Nanobody variants against an orphan protein from Pseudoalteromonas tunicata

The target is an orphan protein from Pseudoalteromonas tunicata, or possibly one domain of it.

Target sequence: MSIAMASVMFCFNNLNKLQALTLQREVQSARYLQQNSTTQSPALFSGQIPLYEGQIDDIISFFIKQQLSVEQCQIVISGQKLQSSDGSTEPTVLPVPNIVNHMLKHIDCTLIIER

Starting nanobody, numbered sequentially along the chain: QVQLQESGGGTVQPGGSLKLSCSAAPEFTLSRHPVGWFRQAPGQEREFVAGIFSSSDKTYYADSVKGRFTISRDNAMNAVYLQMNSVKAEDTAVYYCAAPVSRRERSGPSPSWYWGQGTQVTVSS

Modelled complex:
């Protein structure tokens, strides 16, 4: 059994620039990245928020105020040990962090496991 | 299908008060969802008015209504309310309540948010 260490991010996709700036102002530790090619208009942004208990209310507030869809939201779990280093086909065990379950009770979004 | 229903709209004089209600069928538990009130005046885009969290009683408001409107929840009645005080002419609009639809509550191509049909509020002397 391999024990994975993981970080957890909450992401809002397909934000316009004003929404991305608002997210950074209203949600502690939020950052944003441009999603699409700079030759495409309009520019779309991914808002990225390290997920911990203290941010859940602010994330939900932003979600409501901006009328975002659940499809724009995702939880991303990534970690150094999510891949087997020995090439084995043995499954990796990832205990689901409680913060993920707590967030999903409010916004039932996609869960992505990043390797 | 509509799972949210607004009520309580009507005509009110400037400076008066009105209370709107948002209710849902029992299978849609409002206390487990964030809920927002929105409004749309003729010729304008829909705008946010007030919201309440599912995990707490924390509330937040658009600047234009802060101090005048209060959102609240009654879990026993499966309802969310918008108390409108000190109303102004610019508060005239159709008011909607809305809540996000979880993946477990959707079947087929359903919308991301459920909206009520709206209730008209008219502020006139």
């Amino acid at each position: 059994m391999s024990i994975a260490m993981a970080s957890v991010m909450f992401c809002f996709n397909n934000l316009n620039k004003l929404q991305a700036l608002t997210l950074q102002r209203e949600v502690q530790s939020a950052r944003y990245l441009q999603q699409n090619s700079t030759t495409q208009s309009p520019a779309l942004f991914s808002g990225q928020i390290p997920l911990y208990e203290g941010q859940i209310d602010d994330i939900i507030s932003f979600f409501i105020k901006q009328q975002l869809s659940v499809e724009q939201c995702q939880i991303v779990i990534s970690g150094q040990k999510l891949q087997s280093s020995d090439g084995s086909t043995e499954p990796t065990v990832l205990p689901v962090p409680n913060i993920v379950n707590h967030m999903l009770k409010h916004i039932d979004c996609t869960l992505i496991i990043e390797r | 299908q509509v799972q949210l229903q607004e009520s309580g709209g009507g005509t009110v004089q400037p400076g008066g008060s009105l209370k709107l209600s948002c209710s849902a069928a029992p299978e849609f538990t409002l206390s487990r969802h964030p809920v927002g009130w929105f409004r749309q005046a003729p010729g304008q885009e829909r705008e946010f008015v007030a919201g309440i969290f599912s995990s707490s009683d924390k509330t937040y408001y658009a600047d234009s209504v802060k101090g005048r409107f209060t959102i609240s929840r009654d879990n026993a009645m499966n309802a969310v309310y918008l108390q409108m005080n000190s109303v102004k002419a610019e508060d005239t609009a159709v008011y909607y309540c809305a809540a996000p639809v979880s993946r477990r509550e959707r079947s087929g191509p359903s919308p991301s948010w459920y909206w009520g049909q709206g209730t008209q509020v008219t502020v006139s002397s």

All structures and binding outcomes here are computational predictions, and none has been measured.

The first variant carries S55N in CDR2. The starting nanobody, which serves as the initial reference, has no reliably modelled pose, so S55 has no assignable contacts. Relative to the reference, S55N is predicted to bind about the same. N55 only grazes target K105, and the mutation is not kept.

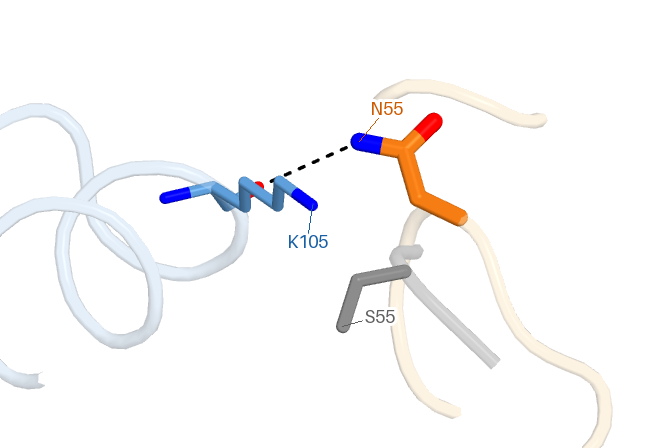
S55N near target K105, with the old binder overlaid on the new pose, the old side chain gray, the new one orange and target residues blue. Only one of the repeated predictions is pictured each time, with dashes for its possible hydrogen bonds; a bond that most other predictions lack is treated as absent in the text.

S102D puts an acid in CDR3, at another serine whose partners cannot be assigned. Introduced into this binder, it is a neutral change for predicted binding. The pose remains unresolved, so the result says little about the position, and the reference stands.

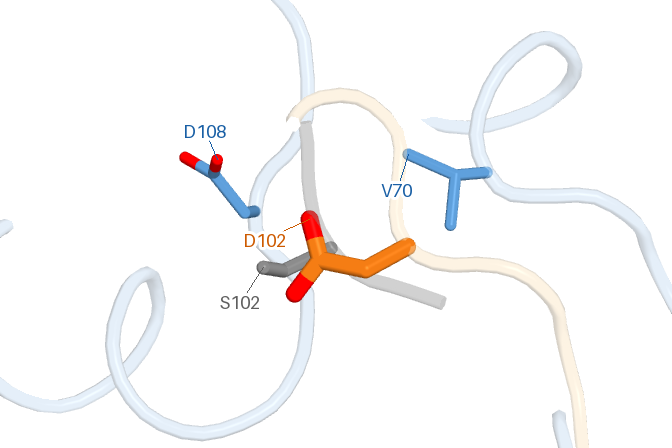
S102D with target V70 and D108.

S112G removes the side chain of a serine later in CDR3, likewise without known contacts. The variant behaves as an improved binder in the model and becomes the reference. The nanobody now has a defined pose, yet G112 makes no consistent contact with the target. Glycine may allow a backbone shape that positions the neighboring W113, but the contacts do not establish this.

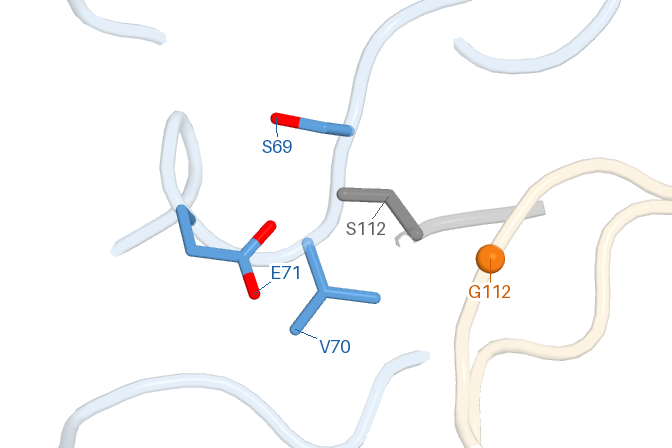
S112G with target S69, V70 and E71.

S54I replaces a CDR2 serine that has no stable partner on the target. The computed result is a probable loss in affinity, and the mutation is set aside. I54 only brushes target K105 and H106. Binder F48 and Y60 gain packing on target I64 and D57, respectively, but binder F53 leaves D57, and binder S102 loses its hold on target F63 and H106. The branched side chain may shift the nanobody at the expense of CDR3.

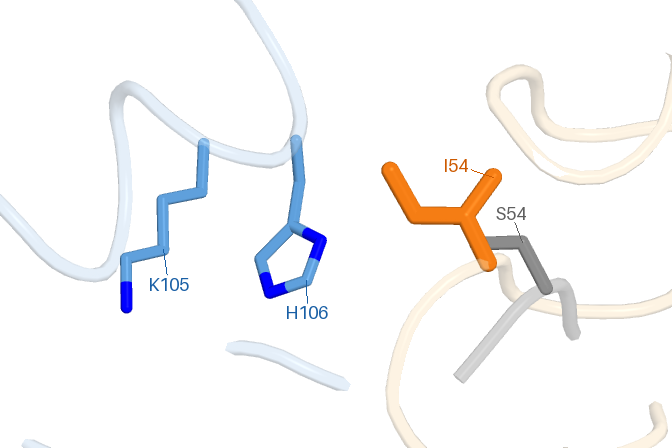
S54I with target K105 and H106.

The next variant combines F53Y and R103I. In CDR2, F53 packs against target D57 and I60. In CDR3, R103 lies against target K105 and D108 and hydrogen-bonds to the K105 backbone. Relative to the reference, the pair is predicted to bind worse and is dropped. No reliable pose emerges. Isoleucine lacks the reach and polar groups of arginine, while tyrosine adds a hydroxyl that needs accommodating, and either could be responsible.

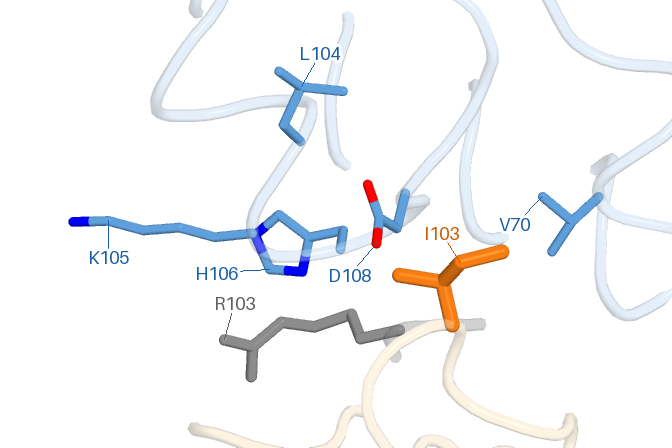
R103I overlaid on the reference pose, with target V70, L104, K105, H106 and D108.

P34W changes the CDR1 proline that rests on I64, in a target helix. In this binder it is a major setback for predicted binding, and proline stays. The model no longer settles on a pose. A likely explanation is that tryptophan is too bulky for this spot, though losing the backbone constraint of proline may also matter.

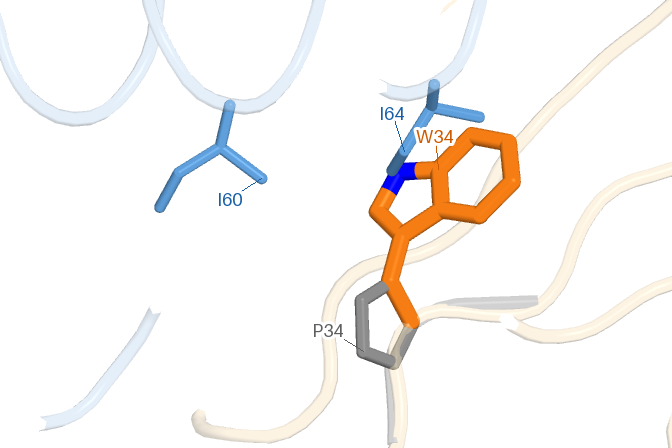
P34W overlaid on the reference pose, with target I60 and I64.

R104K shortens a basic CDR3 side chain that makes only slight contact with target D108. The variant behaves as a compromised binder in the prediction and is not kept. K104 finds no lasting partner. Binder S54 and S55 gain hydrogen bonds to target H106, and binder F48 meets target I64, but binder S102 loses its packing on target F63 and its hydrogen bonds to H106 and D108. Positive charge alone seems insufficient, and arginine may help hold the loop in place.

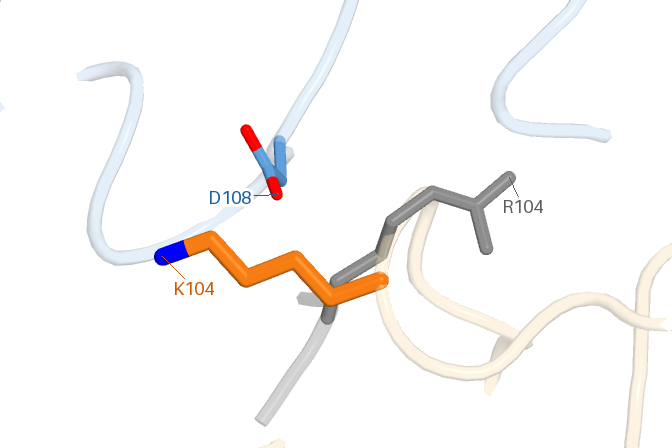
R104K with target D108.

F53K and W113H are made together. Binder F53 sits on target D57 and I60, while W113 in CDR3 packs against target I64 and Q67 and hydrogen-bonds to the backbone of L68. The calculation points to a large loss in affinity, so the reference is unchanged. The variant cannot be placed with confidence. Both mutations give up a large hydrophobic ring system, which plausibly costs packing, but their effects cannot be separated.

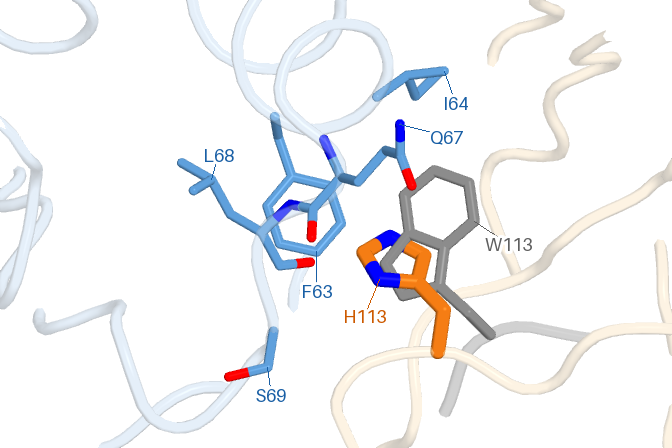
W113H with target F63, I64, Q67, L68 and S69.

P100M and S102V both alter CDR3. P100 rests on target F63. Binder S102 touches target F63 and I107, hydrogen-bonds to the H106 backbone and pairs its own backbone with that of D108. Compared with the reference, this variant is expected to bind much worse and is discarded. Its pose is unresolved. Methionine may loosen a loop that proline stiffens, or the branched valine may fit poorly where serine did.

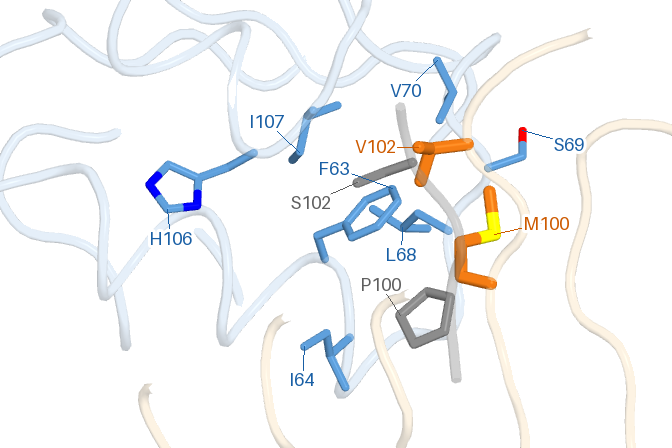
S102V and P100M with target F63, I64, L68, S69, V70, H106 and I107.

P34F puts phenylalanine in place of the CDR1 proline that contacts target I64. It is a severe setback for modelled binding and is not retained. As with tryptophan, no dependable pose is found, which supports the inference that this position needs a compact residue, perhaps proline specifically.

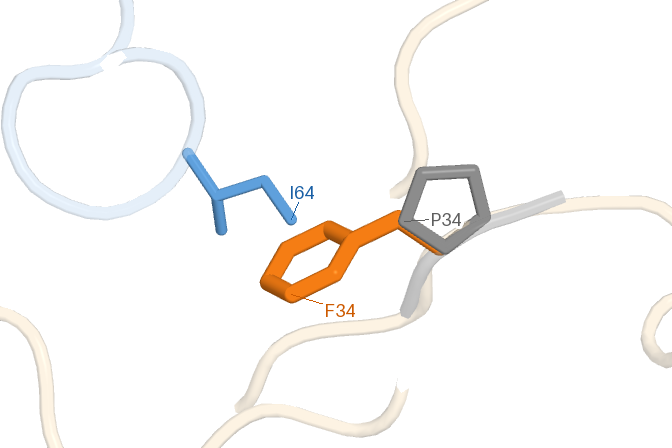
P34F overlaid on the reference pose, with target I64.

V101Y is paired with S102E. Binder V101 just reaches target V70, and S102 lies against target F63 and I107 while bonding to the backbone at H106 and D108. In the model, the variant behaves as a badly compromised binder and is dropped. It has no well-defined pose. Glutamate would bring negative charge near hydrophobic residues and the target's acidic D108, although crowding by the tyrosine could also contribute.

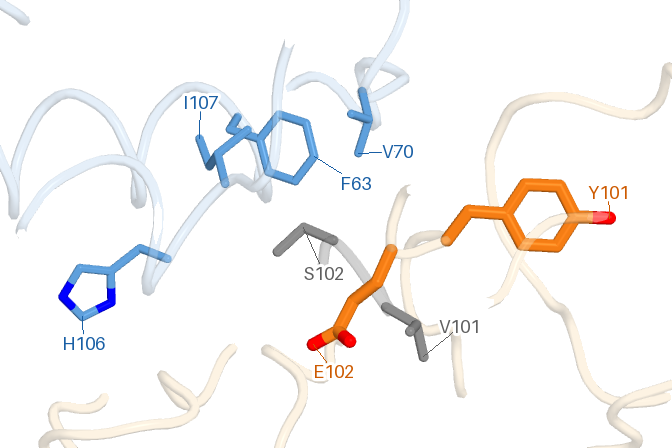
S102E and V101Y with target F63, V70, H106 and I107.

R104G removes the CDR3 arginine side chain that grazes target D108. The prediction is a probable loss in affinity, so arginine stays. G104 makes no regular contact, and the pose shifts. Binder F53 and S55 pick up target H106 and binder F48 picks up I64, while binder S102 loses the same contacts as it does with R104K. The shared pattern suggests that R104 supports the seating of CDR3.

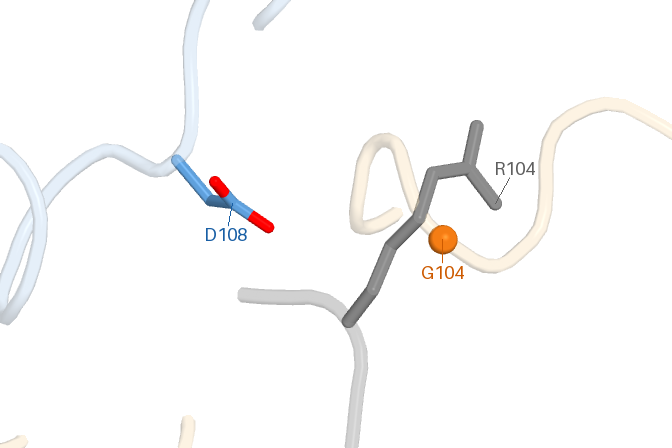
R104G with target D108.

S102D is now made in the S112G background, where the serine contacts target F63 and I107 and the backbone of H106 and D108. Relative to this reference, it is predicted to bind far worse and is rejected. The defined pose disappears. An acid probably suits neither the hydrophobic surface nor nearby D108, and the earlier neutral result may simply reflect a starting design with no settled pose to lose.

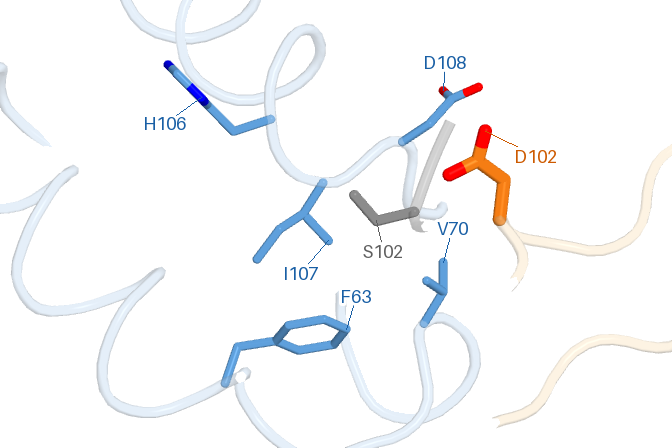
S102D with target F63, V70, H106, I107 and D108.

S102W puts tryptophan in place of the same serine, which sits between target F63 and the H106 to D108 stretch. Introduced into this binder, it is a large improvement for predicted binding, and the variant becomes the reference. W102 packs against target F63, V70, H106, I107 and D108. Binder F48 gains packing on target I64, and binder S54 and Y60 gain hydrogen bonds to the target's K105 backbone and K65, respectively, while binder R103 stops packing on K105. The broad ring probably covers enough hydrophobic surface to outweigh the lost hydrogen bonds of serine.

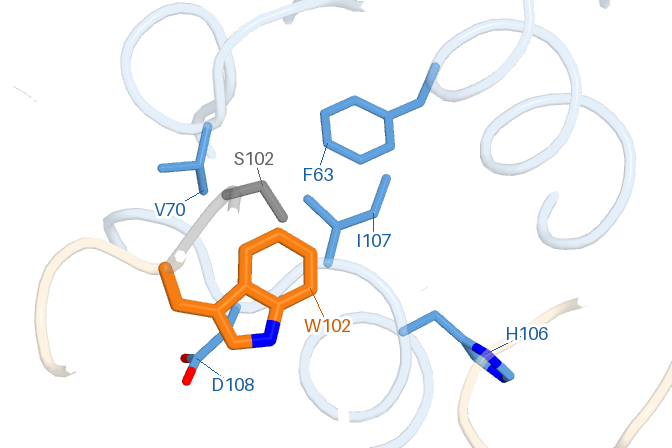
S102W with target F63, V70, H106, I107 and D108, the old binder overlaid on the new pose.

F53R and S54I change adjacent CDR2 residues. In the reference, F53 packs on target D57, I60 and I64, and S54 hydrogen-bonds to the backbone of target K105. The variant behaves as an improved binder in the calculation, and both mutations are carried forward. R53 forms a salt bridge with target D57 and lies against I60 and H106, while I54 packs on H106. Binder Y60 leaves target K65 to hydrogen-bond with D57 and pack on I60 and I64. Arginine plausibly suits a site with an acid beside a hydrophobic residue. S54I alone was unfavorable in an earlier background, but neither mutation is isolated in this one, so the gain belongs to the pair.

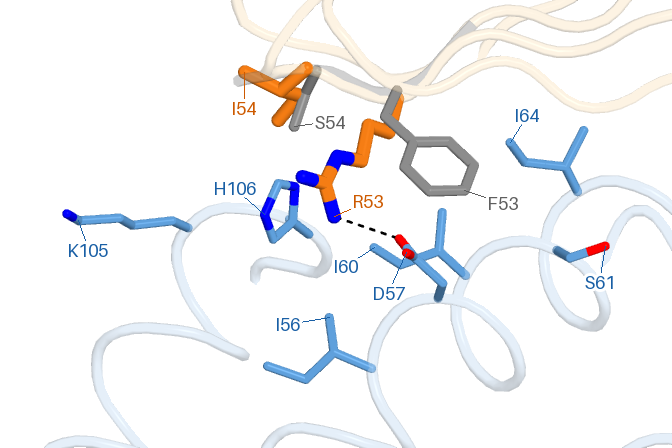
F53R and S54I with target I56, D57, I60, S61, I64, K105 and H106.

W102S restores serine where the binder's tryptophan now covers target F63, V70, I107 and D108. The computed outcome is a probable loss in affinity, and tryptophan is kept. S102 holds no steady contact, and new packing of binder R103 on target D108 apparently does not compensate. This supports a direct contribution from the ring.

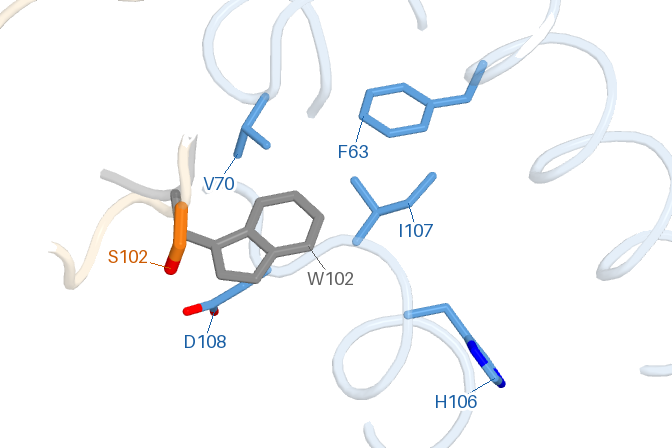
W102S with target F63, V70, H106, I107 and D108.

The next variant joins W102S with W113Y. Binder W102 lies on target F63, V70, I107 and D108, while W113 packs on target F63, I64 and Q67 and hydrogen-bonds to the backbone of Q67 and L68. Against the reference, the pair is expected to bind far worse and is not adopted. No credible pose remains. Because W102S alone is milder, tyrosine appears to be a poor substitute at 113, at least once W102 is gone.

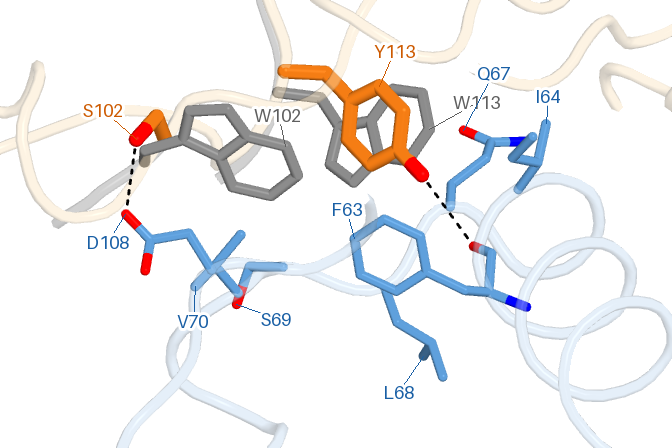
W113Y and W102S with target F63, I64, Q67, L68, S69, V70 and D108.

R53Y and K58N replace CDR2 residues that each form a salt bridge with target D57, with R53 also touching target I60 and H106. Together they are a major setback for predicted binding and are dropped. Y53 keeps the packing and hydrogen-bonds to D57, but N58 hardly reaches that residue. Binder Y60 moves its hydrogen bond to the D57 backbone and leaves target I60, and binder R46 loses its bond to target Q67. The loss of positive charge around D57 is the likely cause, though the share of each mutation is unknown.

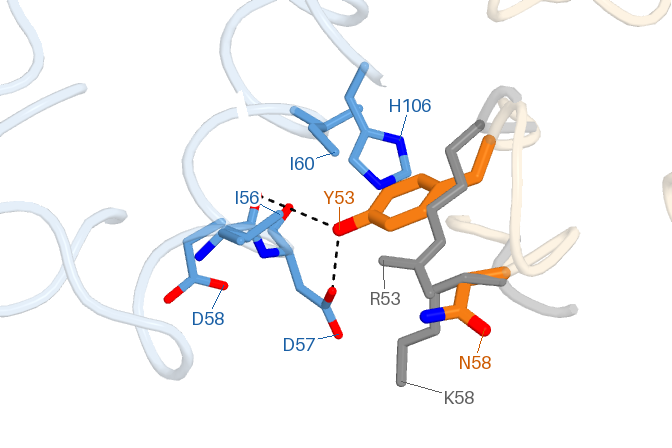
R53Y and K58N with target I56, D57, D58, I60 and H106.

W113Q replaces the CDR3 tryptophan that lies on target F63, I64 and Q67 and bonds to the backbone of Q67 and L68. The variant behaves as a severely compromised binder in the model and is not kept. Its pose is undetermined. Glutamine can donate hydrogen bonds but has no broad nonpolar face, so the size and shape of tryptophan probably matter, in line with the histidine and tyrosine variants.

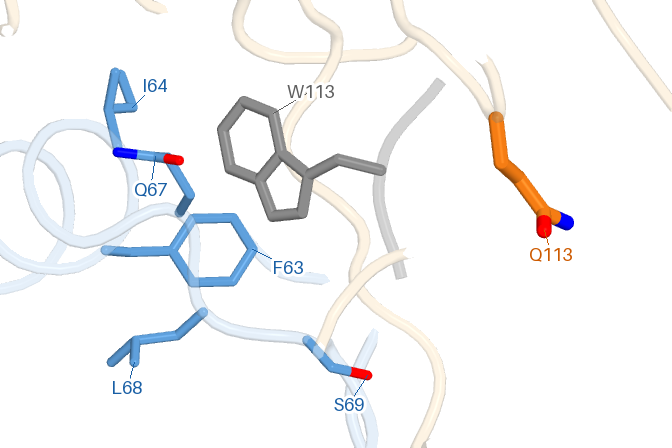
W113Q overlaid on the reference pose, with target F63, I64, Q67, L68 and S69.

The best design overall carries F53R, S54I, S102W and S112G. It has a confidently modelled interface and is predicted to bind far better than the starting nanobody.

Final sequence: QVQLQESGGGTVQPGGSLKLSCSAAPEFTLSRHPVGWFRQAPGQEREFVAGIRISSDKTYYADSVKGRFTISRDNAMNAVYLQMNSVKAEDTAVYYCAAPVWRRERSGPSPGWYWGQGTQVTVSS

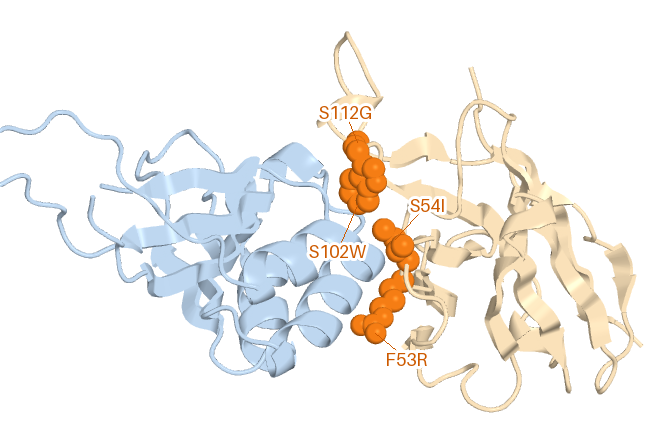
The final complex, with the target pale blue, the binder pale orange and the side chains that differ from the start as orange spheres.

For this target, the predictions favor hydrophobic cover over F63, I64, V70 and I107. On the binder, that means tryptophan at 102 and 113, with compact prolines at 34 and 100. Glycine at 112 appears to help indirectly. Framework residues F38, F48 and W115 extend the packing across target I64, K65 and Q67, and binder R46 hydrogen-bonds to Q67.

The predictions also favor positive side chains facing the target's acids. Binder R53 and K58 meet D57, supported by Y60, while binder R104 pairs with D108 and R106 with E71. Binder I54 packs on target H106 but is favored only in the context of R53 and W102. The changes to avoid are aromatic residues at binder position 34, an acid or a return to serine at 102, smaller residues at 113, lysine or glycine at 104, and removal of the positive charges at 53 and 58 together.